# Side-chain requirements of a minibinder against an N-acetyltransferase

The target is an N-acetyltransferase from Lactobacillales.

Target sequence: MTDPLKSTNTIDIDTEQIIIRPAELADAAQLTEIYNYYIQNTTISFRIALTDVSLKEEQITERIGINPFLVADYDGQVIGFAYTSDAGAYEGYNPSKEISIYLDAHIQAKGIGSRLYSALEKEVIDNYPDIYKLVSQVTGTNESSLKFHEKHGFKQYGICKNMGYKFDQWLDVIYLEKDIRPFN

Starting binder sequence: MLEEIKRRLEEVAKKKVKTNERMIKIFVKLGLKAMESKSKPRRAIEVVINKLEEYIEIQKERGVPQEDIEVLKELKELFEMLYEYYKENE

Folding the sequences together gives this model.
């Protein structure tokens, strides 16, 4: 036990008990709860309408074999998740995937975001040989996400000023990229 | 044989159900995509079967109408036929 944090709404956990594994349909309720917190309370997601459990079940199912979807599991509790999505609508985009990572806002698990990202990247490198590039879109006010991406080797390739609107404010979107395989 | 299974999968995707319409279409799409796999179609369909089994159990626990469960079971049977076909033709 080290220095207790001042946050009264978070729970410290033993990070060695955390397992990174593929998402299961039974996770859908917990994934929905984590994701809806960000919809309701942050500009990290531009989604306005809350999601339900069935949408997360669909998301998990439609990605099997195509877009890895991992969870961080602490003794049966999902405390974070990460997945890829297609980077565009047409087959010419297939060498690229977009990443998304979400952590339970009420859990203190130092390094878990990095563990999720590293596991997701490894899964893509090891099992999806046709993928060369990862991309990400980050709300311009999300400084922690920008630092996280920089730490993991992403570089900004663009910014769209005033691209979104939420909570009575205009929001920039920062576009980030990382090459994970040499281009041949 | 594969053409008949494909036709039946497409028919299942069009069935009217009370609760599972979108998910049934997702599973059909996954099955059709597994049939297009060039390297390991048997393994691809096995993964789909396992996910469908998980989904069926969840739907039963939720009390989904039995007629919707029967559509999911029909879909599972079609996937099992695909699995057996690829097992014999590997």
């Amino acid at each position: 036990m080290t220095d207790p944090l001042k946050s009264t709404n978070t729970i410290d956990i033993d990070t060695e008990q955390i397992i990174i594994r593929p998402a299961e349909l039974a996770d859908a309720a917990q994934l929905t709860e984590i994701y809806n917190y960000y919809i309701q309370n942050t500009t990290i997601s531009f989604r306005i309408a809350l999601t339900d459990v069935s949408l997360k079940e669909e998301q998990i199912t439609e990605r099997i074999g195509i877009n890895p979807f991992l969870v961080a599991d602490y003794d049966g509790q999902v405390i974070g998740f990460a997945y890829t999505s297609d980077a565009g609508a047409y087959e010419g985009y297939n060498p690229s995937k977009e990443i998304s990572i979400y952590l339970d806002a009420h859990i203190q698990a130092k390094g878990i975001g990095s563990r999720l990202y590293s596991a997701l990247e490894k899964e893509v490198i090891d099992n999806y040989p046709d993928i060369y590039k990862l991309v990400s879109q980050v709300t311009g006010t999300n400084e922690s996400s920008l630092k996280f991406h920089e730490k993991h080797g992403f570089k900004q390739y663009g910014i769209c000023k005033n691209m979104g609107y939420k909570f009575d404010q205009w929001l920039d979107v920062i576009y980030l990229e990382k090459d994970i395989r040499p281009f041949n | 044989m594969l053409e008949e299974i494909k036709r039946r999968l497409e028919e299942v995707a069009k069935k009217k159900v009370k609760t599972n319409e979108r998910m049934i279409k997702i599973f059909v799409k996954l099955g059709l995509k597994a049939m297009e796999s060039k390297s390991k179609p048997r393994r691809a369909i096995e993964v789909v079967i396992n996910k469908l089994e998980e989904y069926i159990e969840i739907q039963k626990e939720r009390g989904v109408p039995q007629e919707d469960i029967e559509v999911l079971k029909e879909l599972k049977e079609l996937f099992e036929m695909l699995y057996e076909y690829y097992k014999e033709n590997e």

All structures and binding outcomes described here are predictions drawn from modelled complexes, not measurements.

## Helices 2 and 3

Round 1 makes the swaps L30A, V48D and E54R in the starting design, which serves as the reference until a variant improves on it. In the binder, Leu30 of helix 2 rests on target Thr61, while in helix 3 Val48 has no stable partner and Glu54 lies against target Leu25, hydrogen-bonding to its backbone. Predicted binding goes down sharply. No reliable pose emerges, so the blame cannot be divided between the shortened leucine and the changes in charge.

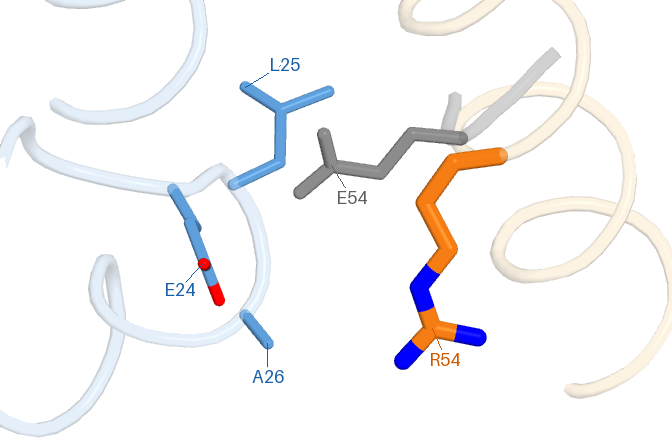
E54R laid onto the earlier pose, with the old side chain in gray, the new one in orange and target Glu24, Leu25 and Ala26 in blue. Only one of the repeated predictions is pictured each time, with dashes for its possible hydrogen bonds; the discussion ignores those that don't recur across predictions.

Round 2 tries M23L, L32I and E70D. Of these binder positions, only Met23 in helix 2 engages the target, along its helical Glu57, Glu58 and Thr61. Computed affinity decreases relative to the reference. Leucine keeps the same partners, so local contacts do not explain the result, although binder Lys33 parts from target Ile66.

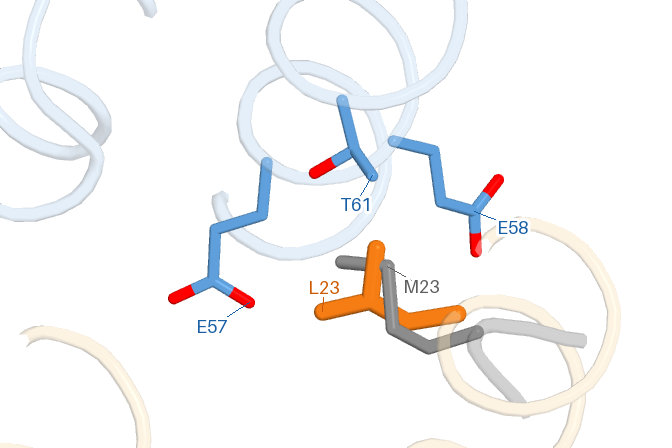
M23L beside target Glu57, Glu58 and Thr61.

Round 3 pairs R22K with L30Y in helix 2, where Arg22 forms a salt bridge with target Glu58 and Leu30 covers target Thr61. For binding, the pair is predicted to be harmful. Lysine preserves the bridge, whereas tyrosine moves to target Glu62, perhaps because its ring fits poorly in the leucine's place.

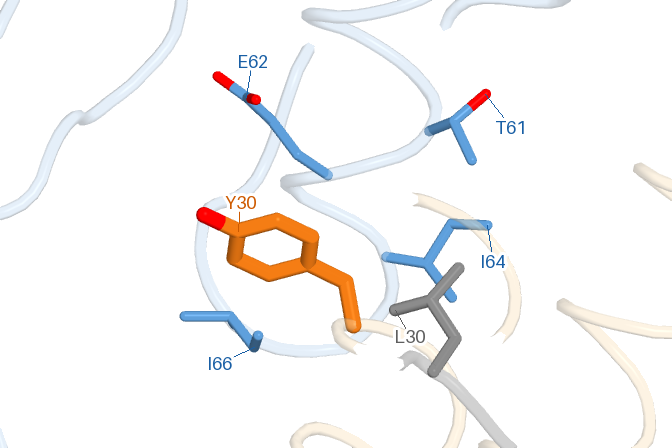
L30Y with target Thr61, Glu62, Ile64 and Ile66.

Round 4 changes the same two positions and the one midway between them, with R22K, I26N and L30F. Binder Ile26 lies across target Glu58, Thr61 and Glu62. Modelled with the target, this variant appears to be a far weaker binder. It cannot be placed with confidence, but a polar asparagine plausibly interrupts the hydrophobic face of helix 2.

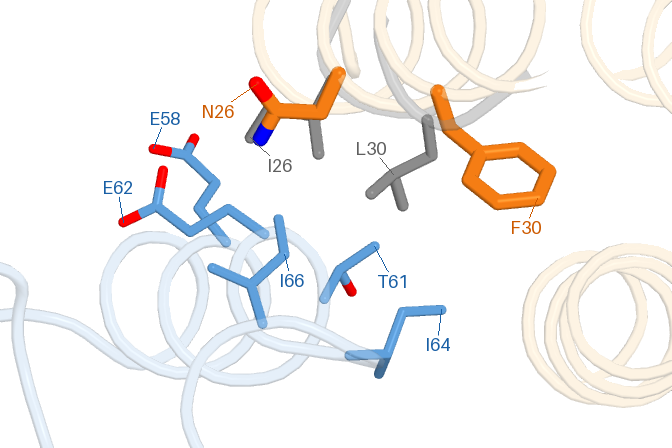
I26N and L30F laid onto the earlier pose, near target Glu58, Thr61, Glu62, Ile64 and Ile66.

## The connecting loop and its flanking helices

Round 5 introduces E36K, K38V and V47M. Binder Glu36, late in helix 2, and Lys38, in the following loop, lack steady partners, while Val47 of helix 3 touches target Ile64. Predicted binding goes up, and all three swaps enter the reference.

Binder Lys36 now pairs with target Glu91, and Met47 settles on target Gly65, which Val38 grazes. Nearby, binder Lys33 bridges to target Asp86, Ser39 hydrogen-bonds to target Asp130, and Lys40 meets target Pro129. Turning an acid into a base probably suits this acidic surface, though no swap is tested alone.

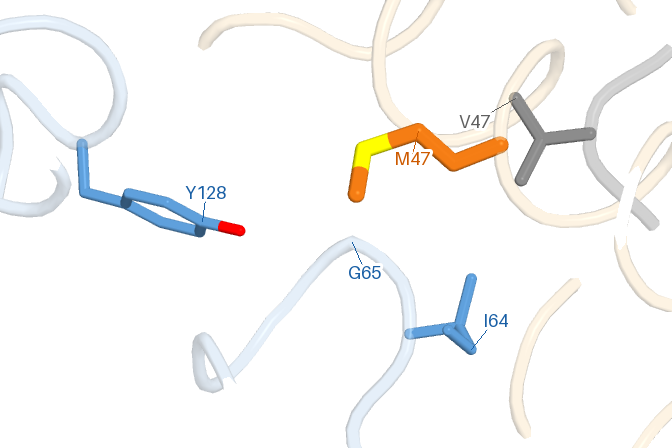
V47M with target Ile64, Gly65 and Tyr128.

Round 6 applies L30N and S39L. Binder Leu30 at this stage contacts target Thr61, Glu62 and Ile66, and Ser39 holds its bond to target Asp130. Against the new reference, expected affinity decreases steeply. The asparagine bonds to the backbone of target Glu62 and Ile64, but Leu39 finds no partner and binder Lys40 leaves target Pro129. The added polar bonds apparently cannot repay the lost packing and loop attachment.

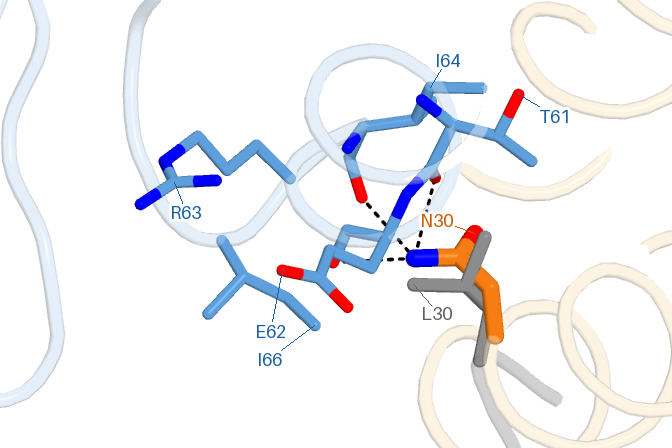
L30N among target Thr61, Glu62, Arg63, Ile64 and Ile66.

Round 7 combines V38A with R62K. Binder Val38 only brushes target Gly65, whereas Arg62 of helix 3 forms a salt bridge with target Glu57. The swaps are computed to be detrimental to binding. Alanine loses contact, lysine scarcely reaches the glutamate, and binder Val48 loses a contact with target Ile64. Side-chain reach may matter at either edited site.

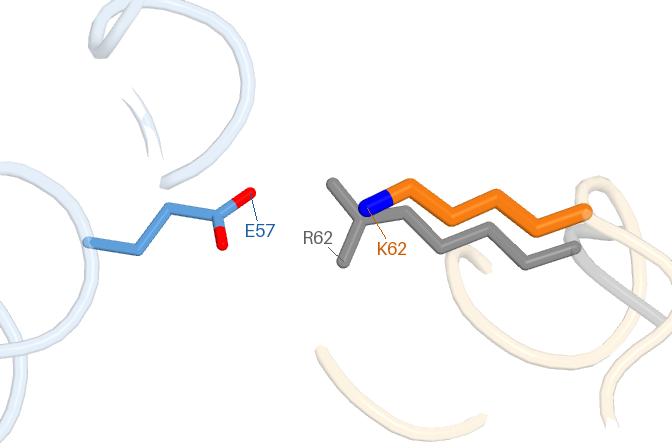
R62K opposite target Glu57.

Round 8 tests M23I and V38F, replacing the methionine that spans target Glu57, Glu58 and Thr61 and the valine near target Gly65. The modelled variant looks like a much weaker binder. Isoleucine misses target Glu57, phenylalanine makes no lasting contact, and the bridge from binder Lys33 to target Asp86 breaks. A branched residue may cover the target helix less well, or the ring may unsettle the loop.

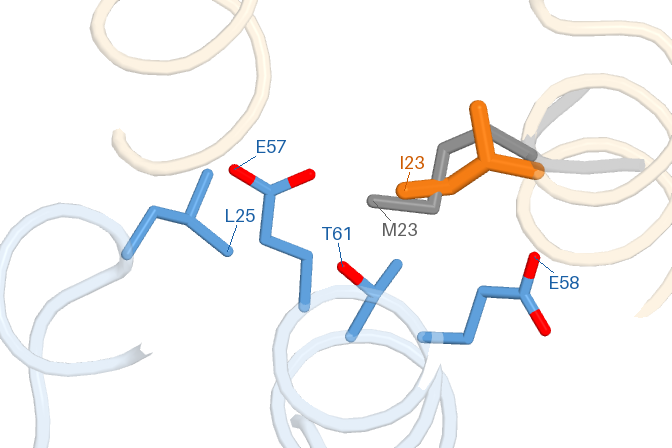
M23I with target Leu25, Glu57, Glu58 and Thr61.

Round 9 makes S39H and V48K, at binder residues that respectively bond to target Asp130 and lean on target Ile64. Binding falls markedly in the prediction. Both replacements keep only glancing contact, and links to target Asp86, Asn127 and Pro129 disappear. Histidine probably cannot reproduce the geometry of the serine hydroxyl, and a charged lysine is a poor match for isoleucine.

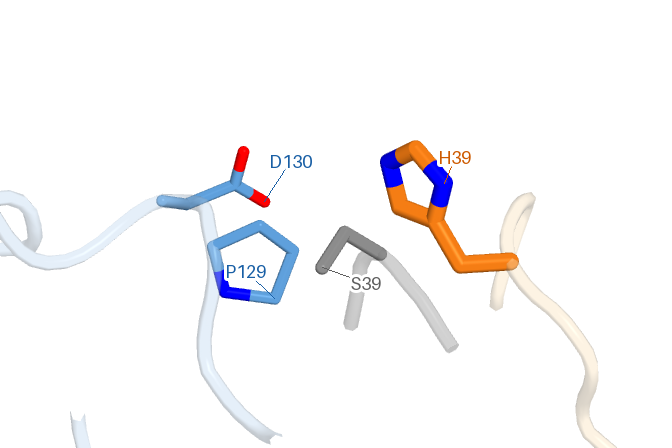
S39H beside target Pro129 and Asp130.

## From target Leu25 to target Asp130

Round 10 brings K51G and V64A. Lys51 in binder helix 3 lies against target Leu25 and Ile64 and bonds to the backbone of target Ala23; the binder's loop residue Val64 has no stable contact. Predicted affinity increases over the reference, and both swaps are kept.

Glycine hardly touches the target, but binder Glu54 gains a hydrogen bond to the backbone of target Ala26, and Ser39 adds a backbone bond to target Asp130. Removing the long side chain may let the binder seat better, despite glycine's usual cost in a helix. A contribution from V64A cannot be excluded.

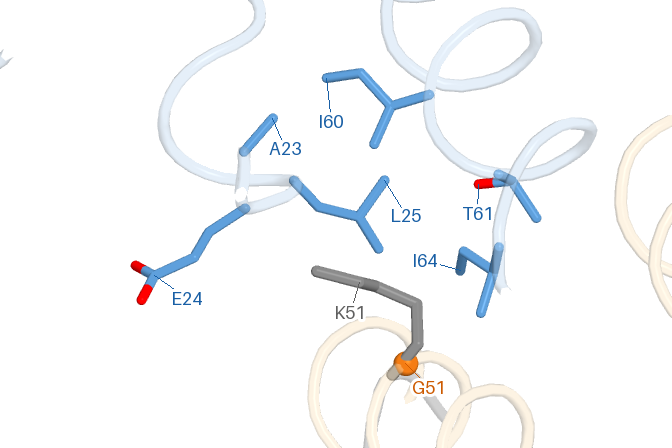
K51G with target Ala23, Glu24, Leu25, Ile60, Thr61 and Ile64.

Round 11 tries R8K, S37R and S39P. Arg8 in binder helix 1 has no target partner, Ser37 at the end of helix 2 skims target Asn94 and Asp130, and Ser39 bonds to that aspartate. For predicted binding, the set is essentially inconsequential, and the reference stands. Neither new basic residue engages the target. Proline rests against target Pro129 and Asp130 while binder Lys40 bonds to target Asn127, which may offset the lost serine bonds.

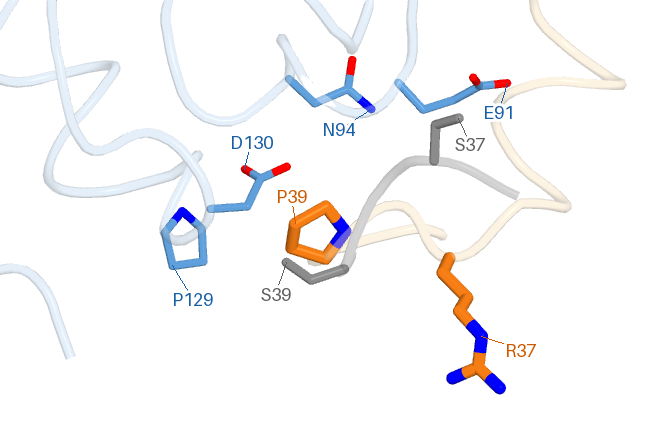
S39P and S37R near target Glu91, Asn94, Pro129 and Asp130.

Round 12 makes L30I, R43K and E54D. Binder Leu30 touches target Thr61 and Glu62, and Arg43 of helix 3 bridges to target Glu123 while lying on target Asn127. Binder Glu54 bonds to the backbone of target Leu25 and Ala26. In the modelled complex, the variant seems a weaker binder. Isoleucine loses target Thr61, lysine bonds to target Asn127 without the bridge, and aspartate disengages. Each swap preserves chemical character, which suggests that shape and length matter.

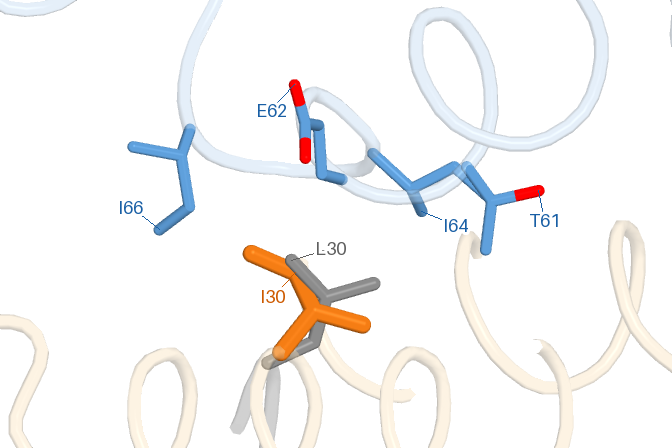
L30I with target Thr61, Glu62, Ile64 and Ile66.

Round 13 joins M23L to E54Q. Binder Met23 still spans target Glu57, Glu58 and Thr61, and Glu54 makes its backbone bonds close to the like charge of target Glu24. Computed binding goes down. Glutamine removes that repulsion but loses the bond to target Ala26, while leucine loses target Glu57. Any electrostatic relief seems outweighed by these losses and by that of the bridge to target Asp86.

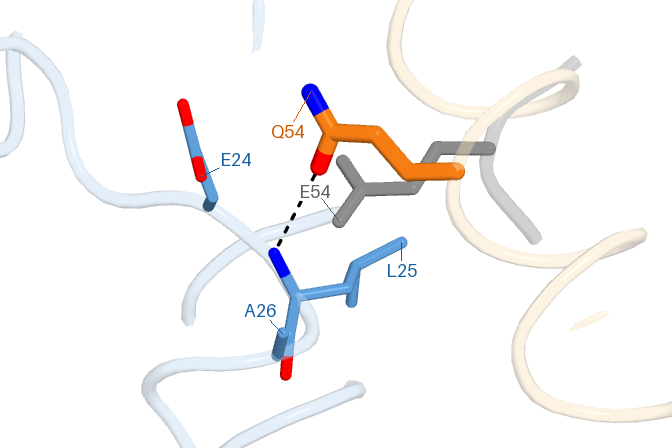
E54Q beside target Glu24, Leu25 and Ala26.

## The target loops and the helices facing them

Round 14 combines A34I and S37R in binder helix 2. Ala34 has no steady partner, and Ser37 only grazes target Asn94 and Asp130. Modelled affinity increases, and this variant becomes the reference.

Binder Arg37 forms a salt bridge with target Asp86 and hydrogen-bonds to target Asn94 and the backbone of target Ala89, a network well suited to a guanidinium group. Binder Ile34 lightly touches target Ile64 and Ile66. Since the same arginine finds no partner in round 11, its value probably depends on its neighbours, whether Ile34 or the retained Ser39.

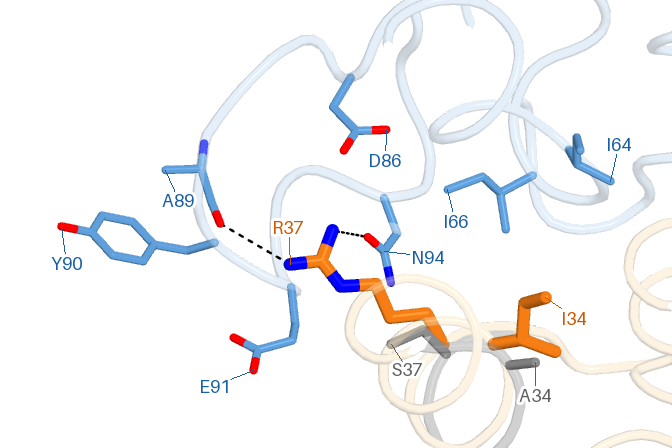
S37R and A34I with target Ile64, Ile66, Asp86, Ala89, Tyr90, Glu91 and Asn94.

Round 15 tests F27S and S39Y. Phe27 in binder helix 2 covers target Thr61, and Ser39 ties the loop to target Asp130. The pair is predicted to be very harmful to binding. The new serine scarcely meets the threonine, tyrosine trades the hydrogen bonds for contact with target Pro129, and binder Arg37 releases target Ala89. Both helix packing and loop anchoring probably suffer.

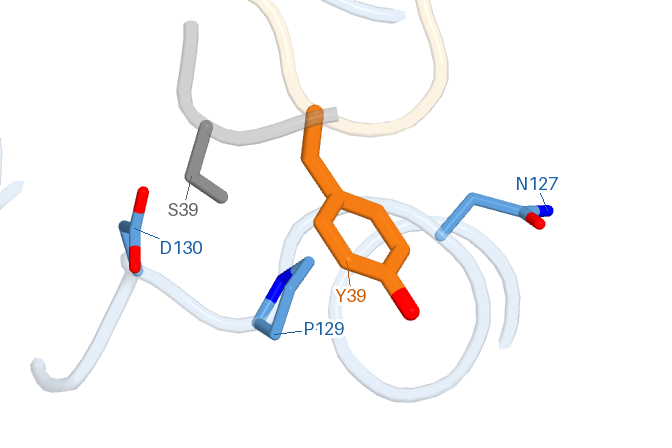
S39Y near target Asn127, Pro129 and Asp130.

Round 16 places V48N and G51D in binder helix 3, where Val48 rests on target Ile64 and Gly51 skims both that residue and target Leu25. As modelled, the variant is seemingly a far weaker binder. The pose shifts, with asparagine barely reaching the isoleucine. Aspartate meets target Leu25 and bridges to target Arg63, but the bridge to target Asp86 is lost. Polar groups facing this hydrophobic patch may displace the binder, costing more than new salt bridges return.

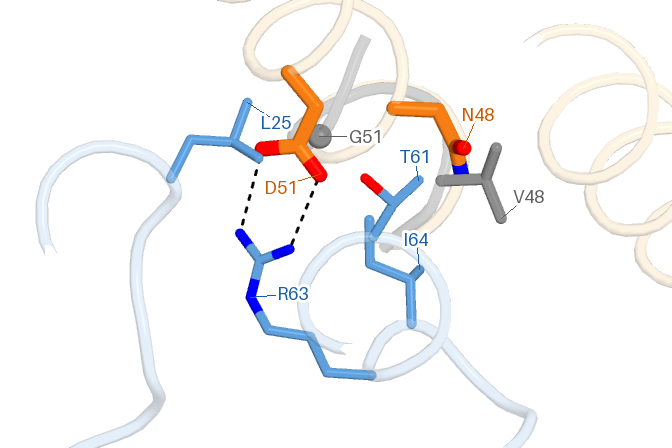
G51D and V48N with target Leu25, Thr61, Arg63 and Ile64.

Round 17 applies L30M and Y55V. Binder Leu30 now sits on target Ile64 and Ile66, and Tyr55 of helix 3 on target Leu25. Expected binding drops greatly. Methionine keeps the leucine's partners and adds target Thr61 and Glu62, yet valine nearly loses target Leu25, and binder Glu54 no longer bonds to that residue's backbone. A loosened hold on the target leucine is the likelier cause.

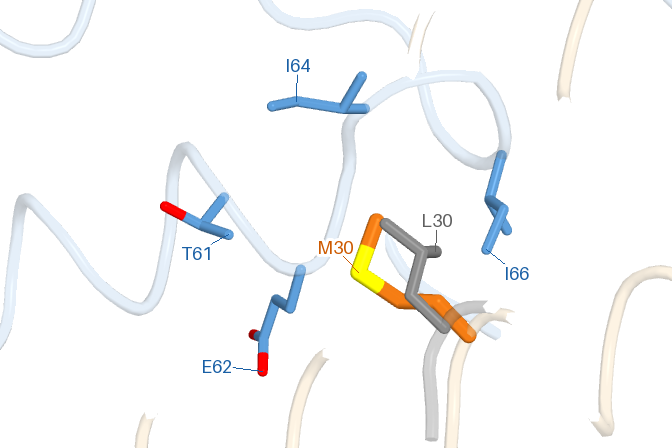
L30M among target Thr61, Glu62, Ile64 and Ile66.

Round 18 makes R43W and Y55Q, replacing the arginine that engages target Glu123 and Asn127 and the tyrosine over target Leu25. Predicted affinity decreases from the reference. Tryptophan lies on target Asn127 and Tyr128 without a salt bridge, glutamine still touches the leucine, and binder Arg37 loses target Asp86 and Ala89. The added aromatic packing apparently does not replace these polar links.

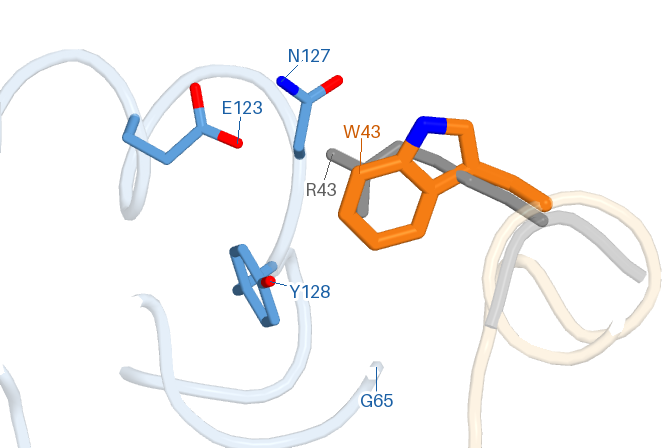
R43W with target Gly65, Glu123, Asn127 and Tyr128.

## The resulting interface

The best design is the round 14 variant, which carries A34I, E36K, S37R, K38V, V47M, K51G and V64A. Its interface is modelled with confidence, and it is predicted to bind far better than the starting design.

Final binder sequence: MLEEIKRRLEEVAKKKVKTNERMIKIFVKLGLKIMKRVSKPRRAIEMVINGLEEYIEIQKERGAPQEDIEVLKELKELFEMLYEYYKENE

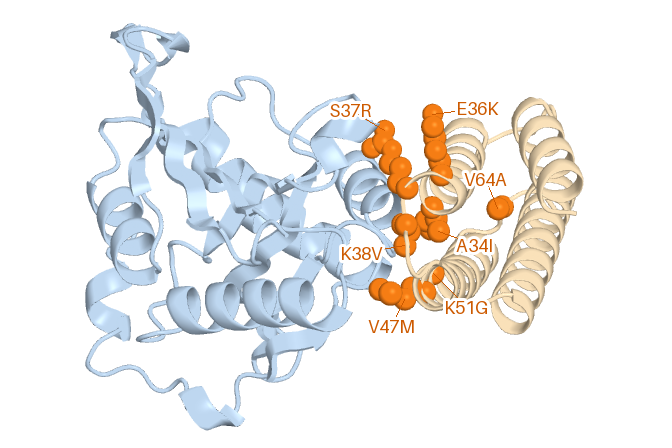
The whole final complex, with the target in pale blue, the binder in pale orange and the side chains that differ from the start as orange spheres.

The predictions favor a hydrophobic face on binder helix 2, with Met23, Ile26, Phe27 and Leu30 covering the target from Glu58 to Ile66. On helix 3 they favor Val48 against target Ile64, minimal bulk at position 51, and Tyr55 and Ile58 over target Leu25, with a glutamate at 54 long enough to reach the target backbone.

Around this core, the acidic target is best matched by long basic side chains. Binder Arg22, Arg43 and Arg62 pair with target Glu58, Glu123 and Glu57 respectively, Lys33 and Arg37 with target Asp86, and Lys36 with target Glu91. Binder Ser39 secures the loop to target Asp130, and proline appears tolerated there.

Because the swaps always come in groups, the cautions are inferences. The predictions disfavor variants with bulky residues at binder position 39, polar or much smaller residues in the hydrophobic core, any tested replacement of Met23, Leu30 or Glu54, or lysine in place of a bridging arginine.